The target is an HTH iclR-type domain-containing protein from Thermococci.

Target sequence: MFGRRKDAVYKVLATKKRAVALQSLSAELETPAPAVFRTVKELESDGLVEVFYGQDKAAIMVRAKTIGDYI

Starting nanobody, numbered sequentially along the chain: EVQLVESGGGLVQPGGSLTLSCAASGSIDSILFMAWYRQAPGKKRELVAEITLFGFTLYMDSVKGRFTISRDNAKNSVYLQMNSLRAEDTAVYYCAAVSTDKSGGLYGHWGQGTLVTVSS

Predicted complex (target, then binder):
Amino acid sequence: MFGRRKDAVYKVLATKKRAVALQSLSAELETPAPAVFRTVKELESDGLVEVFYGQDKAAIMVRAKTIGDYI
Amino acid sequence: EVQLVESGGGLVQPGGSLTLSCAASGSIDSILFMAWYRQAPGKKRELVAEITLFGFTLYMDSVKGRFTISRDNAKNSVYLQMNSLRAEDTAVYYCAAVSTDKSGGLYGHWGQGTLVTVSS
Repeated sequence: MFGRRKDAVYKVLATKKRAVALQSLSAELETPAPAVFRTVKELESDGLVEVFYGQDKAAIMVRAKTIGDYI
Repeated sequence: EVQLVESGGGLVQPGGSLTLSCAASGSIDSILFMAWYRQAPGKKRELVAEITLFGFTLYMDSVKGRFTISRDNAKNSVYLQMNSLRAEDTAVYYCAAVSTDKSGGLYGHWGQGTLVTVSS
């Protein structure tokens, strides 16, 4: 069974249609970044998000994956 | 082997409705994504709607408010309720899925397609 945190984080990411900084995601979810990041890593392990560094090298970037990422 | 079998296509008048169904069978641990694509003659295949294991949905803009994707995880099935159909919705509709096996591998699958014709 997937946790409510995973559902909430994924839903926010999927609606953005672009990568977002972890801190922006944390602010939107009103949840400390370390807790959000743990959930993001679970979603990454599930194949539902991608995690990478942004161009400025200072930000962890996260985006929702879609079926097109696999097909 | 995983097989996807679509059904529900047919001929319908503009403004009409159809429900497409797709059942997945075979060696499946779970299905991370299920989706409907469509391809009209001479055009590229395009994503119509997708649904995740969590139930989150995405739709192409032209079908929002008219089409509803849903899934039944117990039956490994996905559905597309198509309402307010228009001539431009005429296409072969394909079921697609991304499944996992017991080793954690991820595999894409396509159905053979079902034709939807919207014509007066």

All structures and changes in binding described here come from computation, not measurement.

The first candidate mutates the binder's F to A at position 33, in CDR1, where the ring lies against target L48, K65, T66, I67 and Y70. Predicted binding under this mutation is severely impaired. The binder can no longer be placed reliably on the target, so there are no new contacts to read. A methyl group probably cannot fill the space that the ring occupies. The starting design remains the current lead.

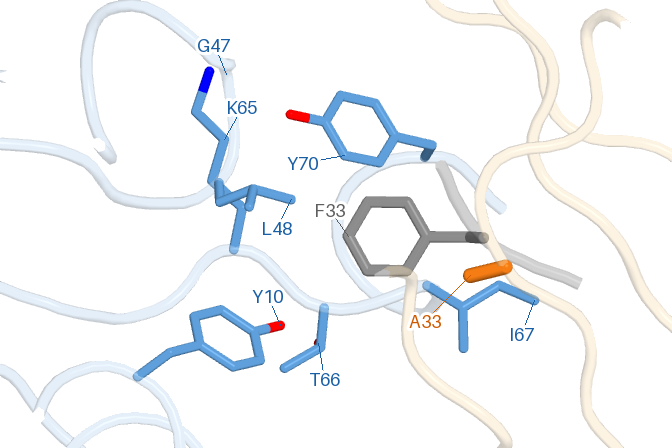
F to A at position 33, with the old side chain in gray, the new one in orange and target residues, including L48, I67 and Y70, in blue. These views use one predicted model apiece and draw its polar contacts as dashes; the discussion ignores those that don't recur across predictions.

The next mutation is A to S at position 97, a CDR3 site that only grazes target I67 and I71. The computed outcome for binding is essentially no change. Serine is just as marginal to both isoleucines, which suggests that its hydroxyl has little to gain or disturb here. The alanine stays.

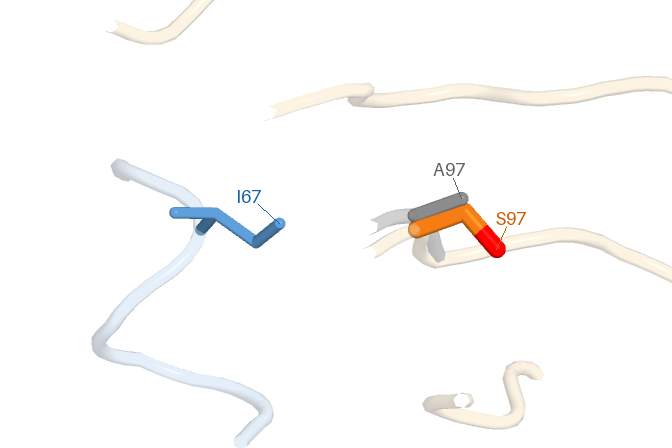
A to S at position 97, shown with target I67.

Binder L32, in CDR1, rests on the target's loop residues G47 and L48. After L to W at position 32, the modelled interface is plausibly less stable. Tryptophan lies against target D46 instead, while binder L53 loses target F2 and binder F54 loses target Y10. The bulky indole may shift the binder enough to loosen CDR2, and the mutation is dropped.

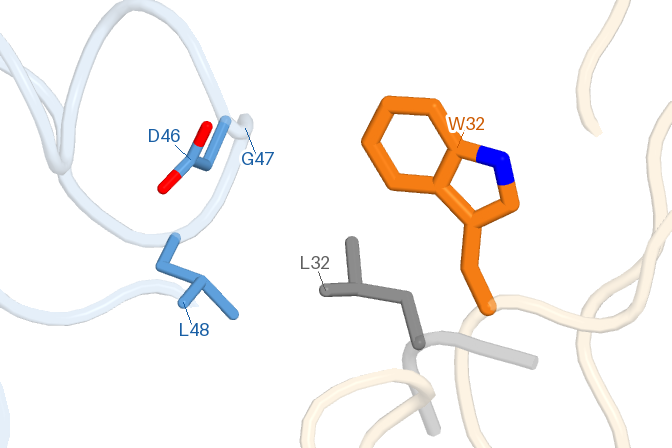
L to W at position 32, beside target D46, G47 and L48.

In CDR2, binder T52 touches target Y10. Applied to the current lead, T to F at position 52 is predicted to disfavor binding. The new ring reaches both Y10 and L48 on the target, but binder L32, L53 and F54 lose their contacts with target L48, F2 and Y10, respectively. A large residue here seems to compete with its own neighbors for the same surface. Threonine is retained.

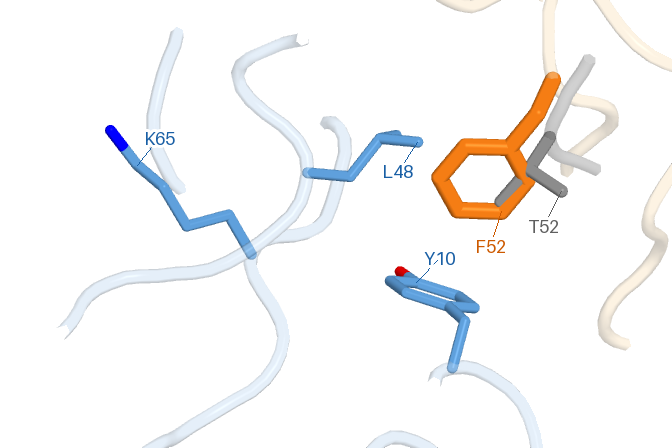
T to F at position 52, with target Y10, L48 and K65.

Another candidate carries V to L at position 98, in CDR3, where valine sits against target I67 and Y70. As far as predicted binding goes, this is highly detrimental. No dependable bound arrangement emerges. Both side chains are hydrophobic, so shape is the likely issue: the longer leucine may not fit where the compact, beta-branched valine does. The current lead is unchanged.

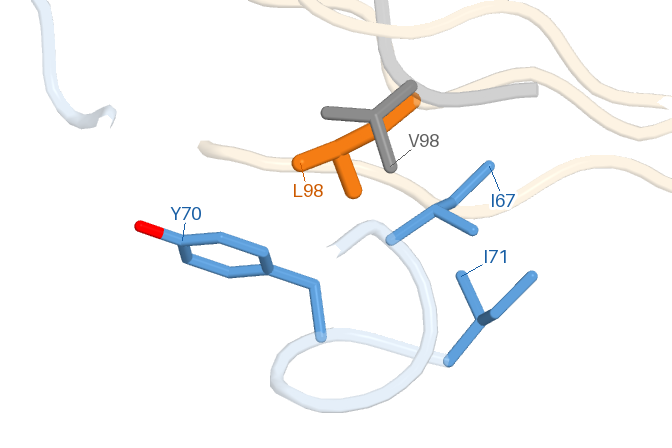
V to L at position 98, near target I67, Y70 and I71.

Binder T100, also in CDR3, has no consistent contact with the target. Under T to R at position 100, predicted binding is improved. Arginine donates a hydrogen bond to the backbone of target D46, although binder L53 loses target F2. The long side chain probably spans a gap that threonine cannot, and it brings positive charge toward an acidic helix end. This candidate becomes the current lead.

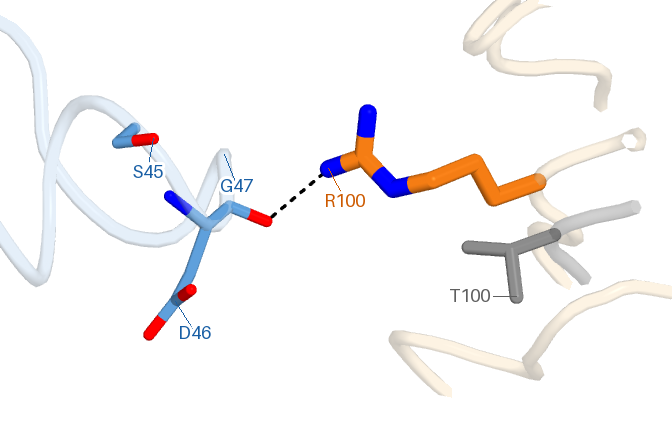
T to R at position 100, with target S45, D46 and G47.

With R100 in place, the binder receives L to K at position 32, replacing the leucine that touches target G47 and L48. The expected outcome for binding is about the same as before. Lysine forms a salt bridge with target D46, and binder F56 gains target T15. Meanwhile, the hydrogen bond from binder R100 moves from the backbone of target D46 to that of S45. The new charge pair may simply offset the lost leucine packing, and L32 is kept.

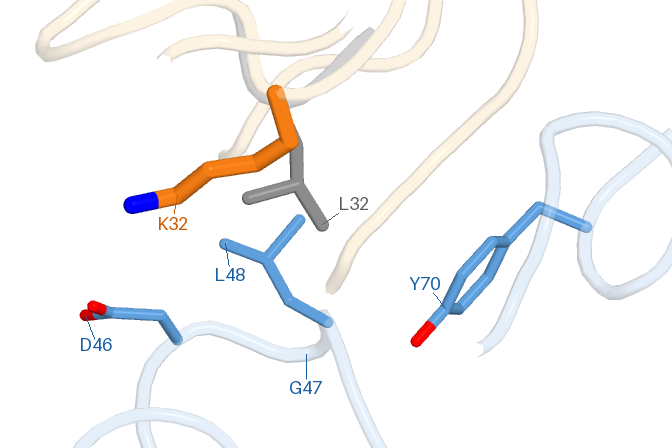
L to K at position 32, among target D46, G47, L48 and Y70.

L to W at position 32 now returns on the R100 background, again replacing the leucine on target G47 and L48. The predicted interface is plausibly far less stable. Tryptophan contacts target D46 and G47, binder F54 also meets D46, and binder R100 loses its hydrogen bond to that residue's backbone. Since flexible lysine is tolerated here, the likely problem is a broad, rigid ring crowding the area that the arginine uses. The candidate is set aside.

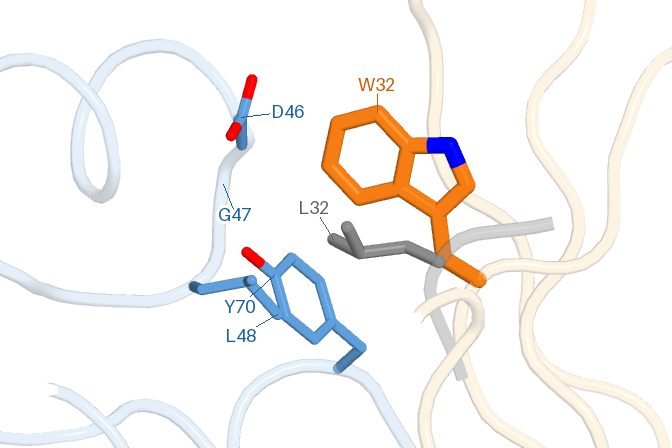
L to W at position 32, with target D46, G47, L48 and Y70.

Two CDR2 mutations come together: E to H at position 50 and F to R at position 54. Binder E50 touches target T66 and I67 and hydrogen-bonds to the I67 backbone, while binder F54 lies against target K6 and L48. Applied to the current lead, the pair strongly disfavors computed binding. Histidine keeps only the T66 contact, and arginine puts its positive charge near that of K6. Contacts also rearrange elsewhere, with binder F33 losing target K65 and binder Y37 losing target I71. The missing hydrogen bond and the charge repulsion are both credible causes, but their shares cannot be separated. Neither mutation is kept.

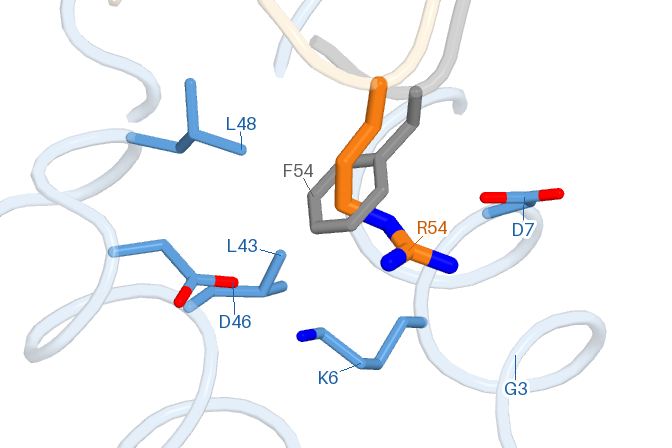
F to R at position 54, with target residues including K6, D7, L43 and L48.

Binder A35, in CDR1, sits against target I67. For binding, A to K at position 35 is predicted to be very detrimental. The modelling yields no trustworthy placement of the binder. A long, charged side chain probably finds neither room nor enough water where a methyl group meets the isoleucine. The current lead keeps A35.

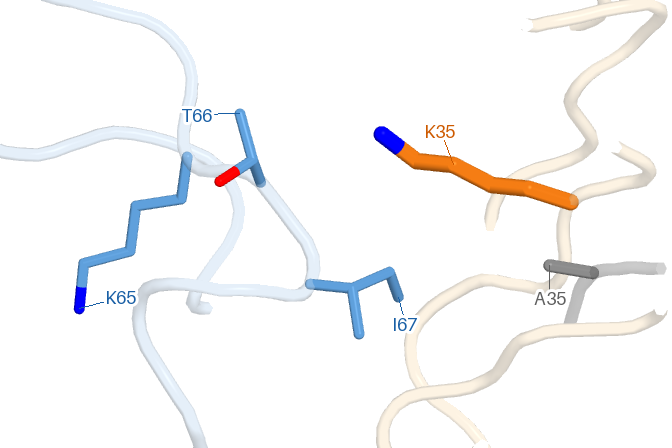
A to K at position 35, beside target K65, T66 and I67.

The next candidate combines T to A at position 52 with R to L at position 100. The threonine touches target Y10, and the arginine hydrogen-bonds to the backbone of target D46. Modelled binding under these mutations is greatly impaired. Alanine still contacts Y10, whereas leucine only brushes D46. Losing the arginine's polar interaction is a reasonable explanation, though the alanine may contribute too. Both mutations are discarded.

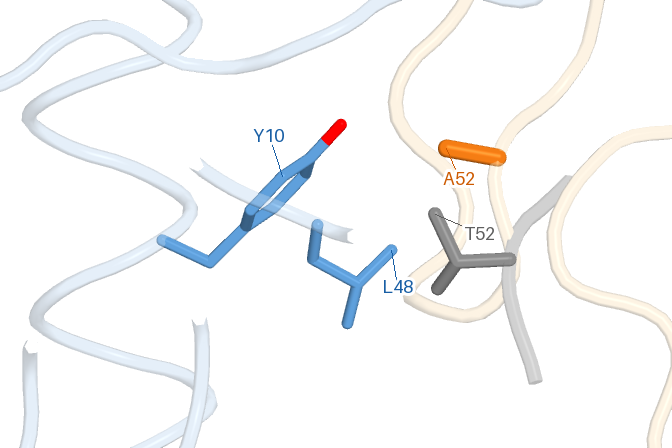
T to A at position 52, with target Y10 and L48.

A single mutation, T to S at position 52, removes a methyl group from the binder residue resting on target Y10. The predicted outcome for binding is an improvement. Serine keeps that contact and adds a hydrogen bond to the tyrosine. Binder F56 trades target Y10 and K11 for T15, and binder R100 gains a hydrogen bond to the backbone of target S45. Without the methyl, the hydroxyl may orient more freely in a tight space. The current lead now carries S52 and R100.

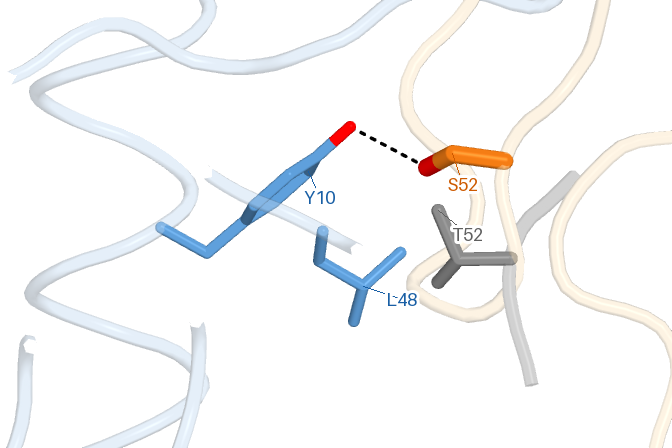
T to S at position 52, next to target Y10 and L48.

In this design, binder F54 contacts target K6, D7, Y10, L43 and L48. After F to H at position 54, the computed interface is plausibly less stable. Histidine holds on to only Y10 and L48. Its smaller, more polar ring probably covers this partly hydrophobic patch less well, so phenylalanine stays.

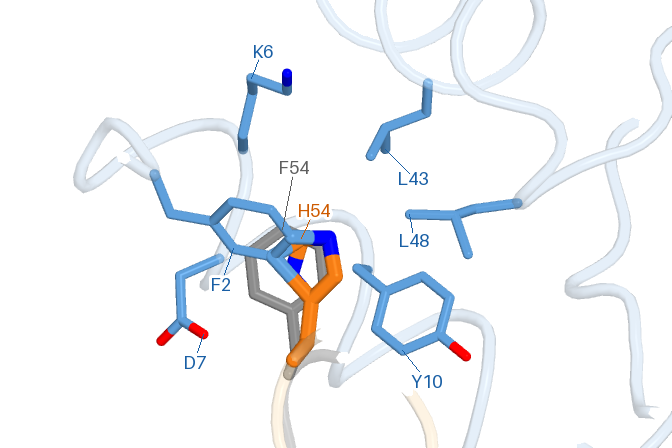
F to H at position 54, with target F2, K6, D7, Y10, L43 and L48.

Another pair follows: F to V at position 56, in CDR2, and L to K at position 106, in CDR3. The phenylalanine touches target A14 and T15, and the leucine touches target Y70. Applied to the current lead, these mutations are predicted to favor binding. Valine settles against Y10, K11 and A14 on the target helix. Lysine preserves the Y70 contact and hydrogen-bonds to the backbone of target S45. Binder R100 gives up S45 and gains packing and a salt bridge with target D46. Valine may fit the helix more closely, and lysine may free the arginine to pair with D46, but neither mutation is tested alone. Both enter the current lead.

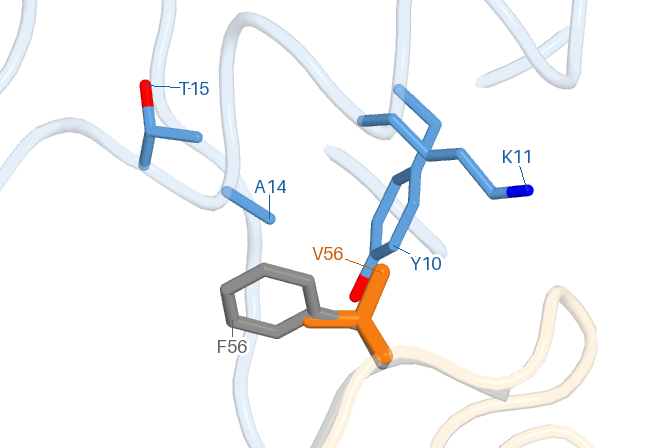
F to V at position 56, alongside target Y10, K11, A14 and T15.

Binder A96, at the base of CDR3, makes only glancing contact with target I67 and I71. As far as expected binding goes, A to W at position 96 is strongly detrimental. Tryptophan presses against both isoleucines and binder F54 gains target L43, while binder K106 exchanges its hydrogen bond to target S45 for contact with G47. These contacts do not readily explain so large a decline, though the indole may strain the loop. Alanine is retained.

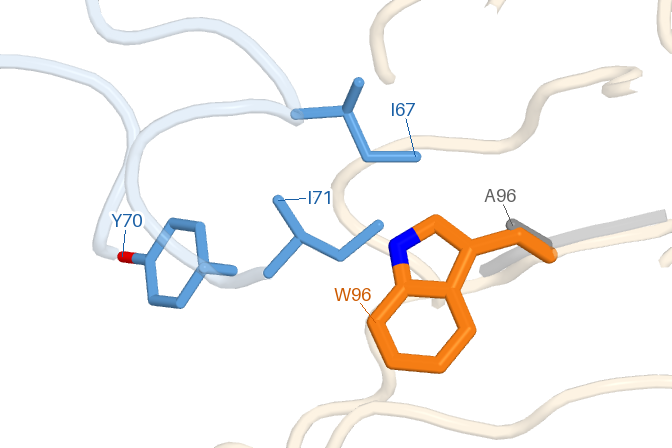
A to W at position 96, near target I67, Y70 and I71.

A further candidate joins S to D at position 52 with F to L at position 54. The serine touches target Y10, and the phenylalanine spans target K6, D7, Y10 and L48. Predicted binding under the pair is impaired. Aspartate contacts and hydrogen-bonds to Y10, but leucine reaches only Y10 and L48. Elsewhere, binder L32 loses target L48, binder R100 loses its packing against target D46, and binder K106 loses its bond to target S45. Reduced coverage at position 54 would echo the histidine result, although the new charge at position 52 could also be costly. The pair is not adopted.

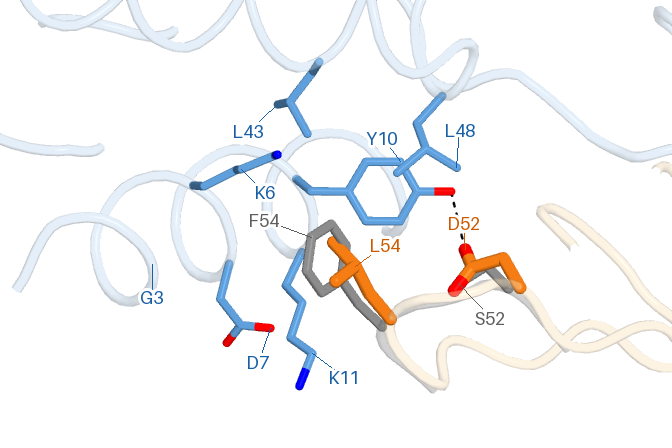
S to D at position 52 and F to L at position 54, with target residues including K6, D7, Y10 and L48.

The best design overall carries T to S at position 52, F to V at position 56, T to R at position 100 and L to K at position 106. It is predicted to bind far better than the starting nanobody, and its interface is modelled with confidence.

Final sequence: EVQLVESGGGLVQPGGSLTLSCAASGSIDSILFMAWYRQAPGKKRELVAEISLFGVTLYMDSVKGRFTISRDNAKNSVYLQMNSLRAEDTAVYYCAAVSRDKSGGKYGHWGQGTLVTVSS

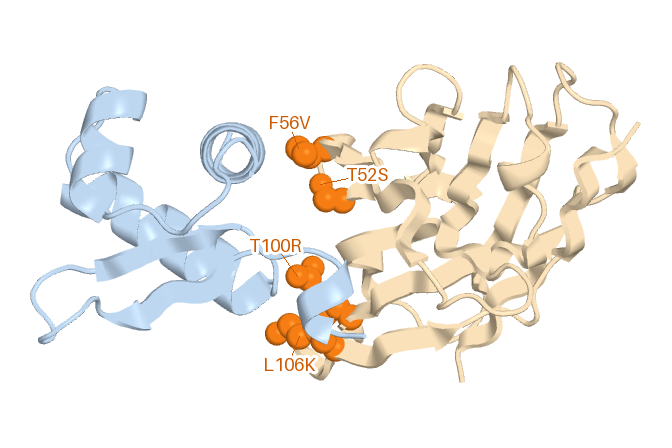
The whole final complex, with the target in pale blue, the binder in pale orange and the side chains that differ from the start as orange spheres.

Against this target, the predictions favor a closely fitted, mostly hydrophobic surface over I67, Y70 and I71. The binder supplies it through F33, A35, Y37, V98 and W110, with E50 hydrogen-bonding to the backbone of target I67. The preferred binder residues here are a large aromatic at 33, a compact valine at 98 and small side chains at 35 and 96.

Around target Y10 and L48, the predictions favor phenylalanine at binder position 54 and a small hydroxyl-bearing residue at 52, although the serine's hydrogen bond does not persist in the final model. At the polar edge formed by target S45 and D46, they favor long, positively charged hydrogen-bond donors. Binder R100 helps on its own, while K106 is supported only together with V56, which lies on the target helix bearing Y10. Binder position 32 accepts leucine or lysine.

The computed results argue against bulky rings at binder positions 32, 52 and 96, lysine at 35, leucine at 98, and a smaller side chain at 33 or 54. Extra contacts at one site tend not to pay when they displace the packing and hydrogen bonds already made nearby.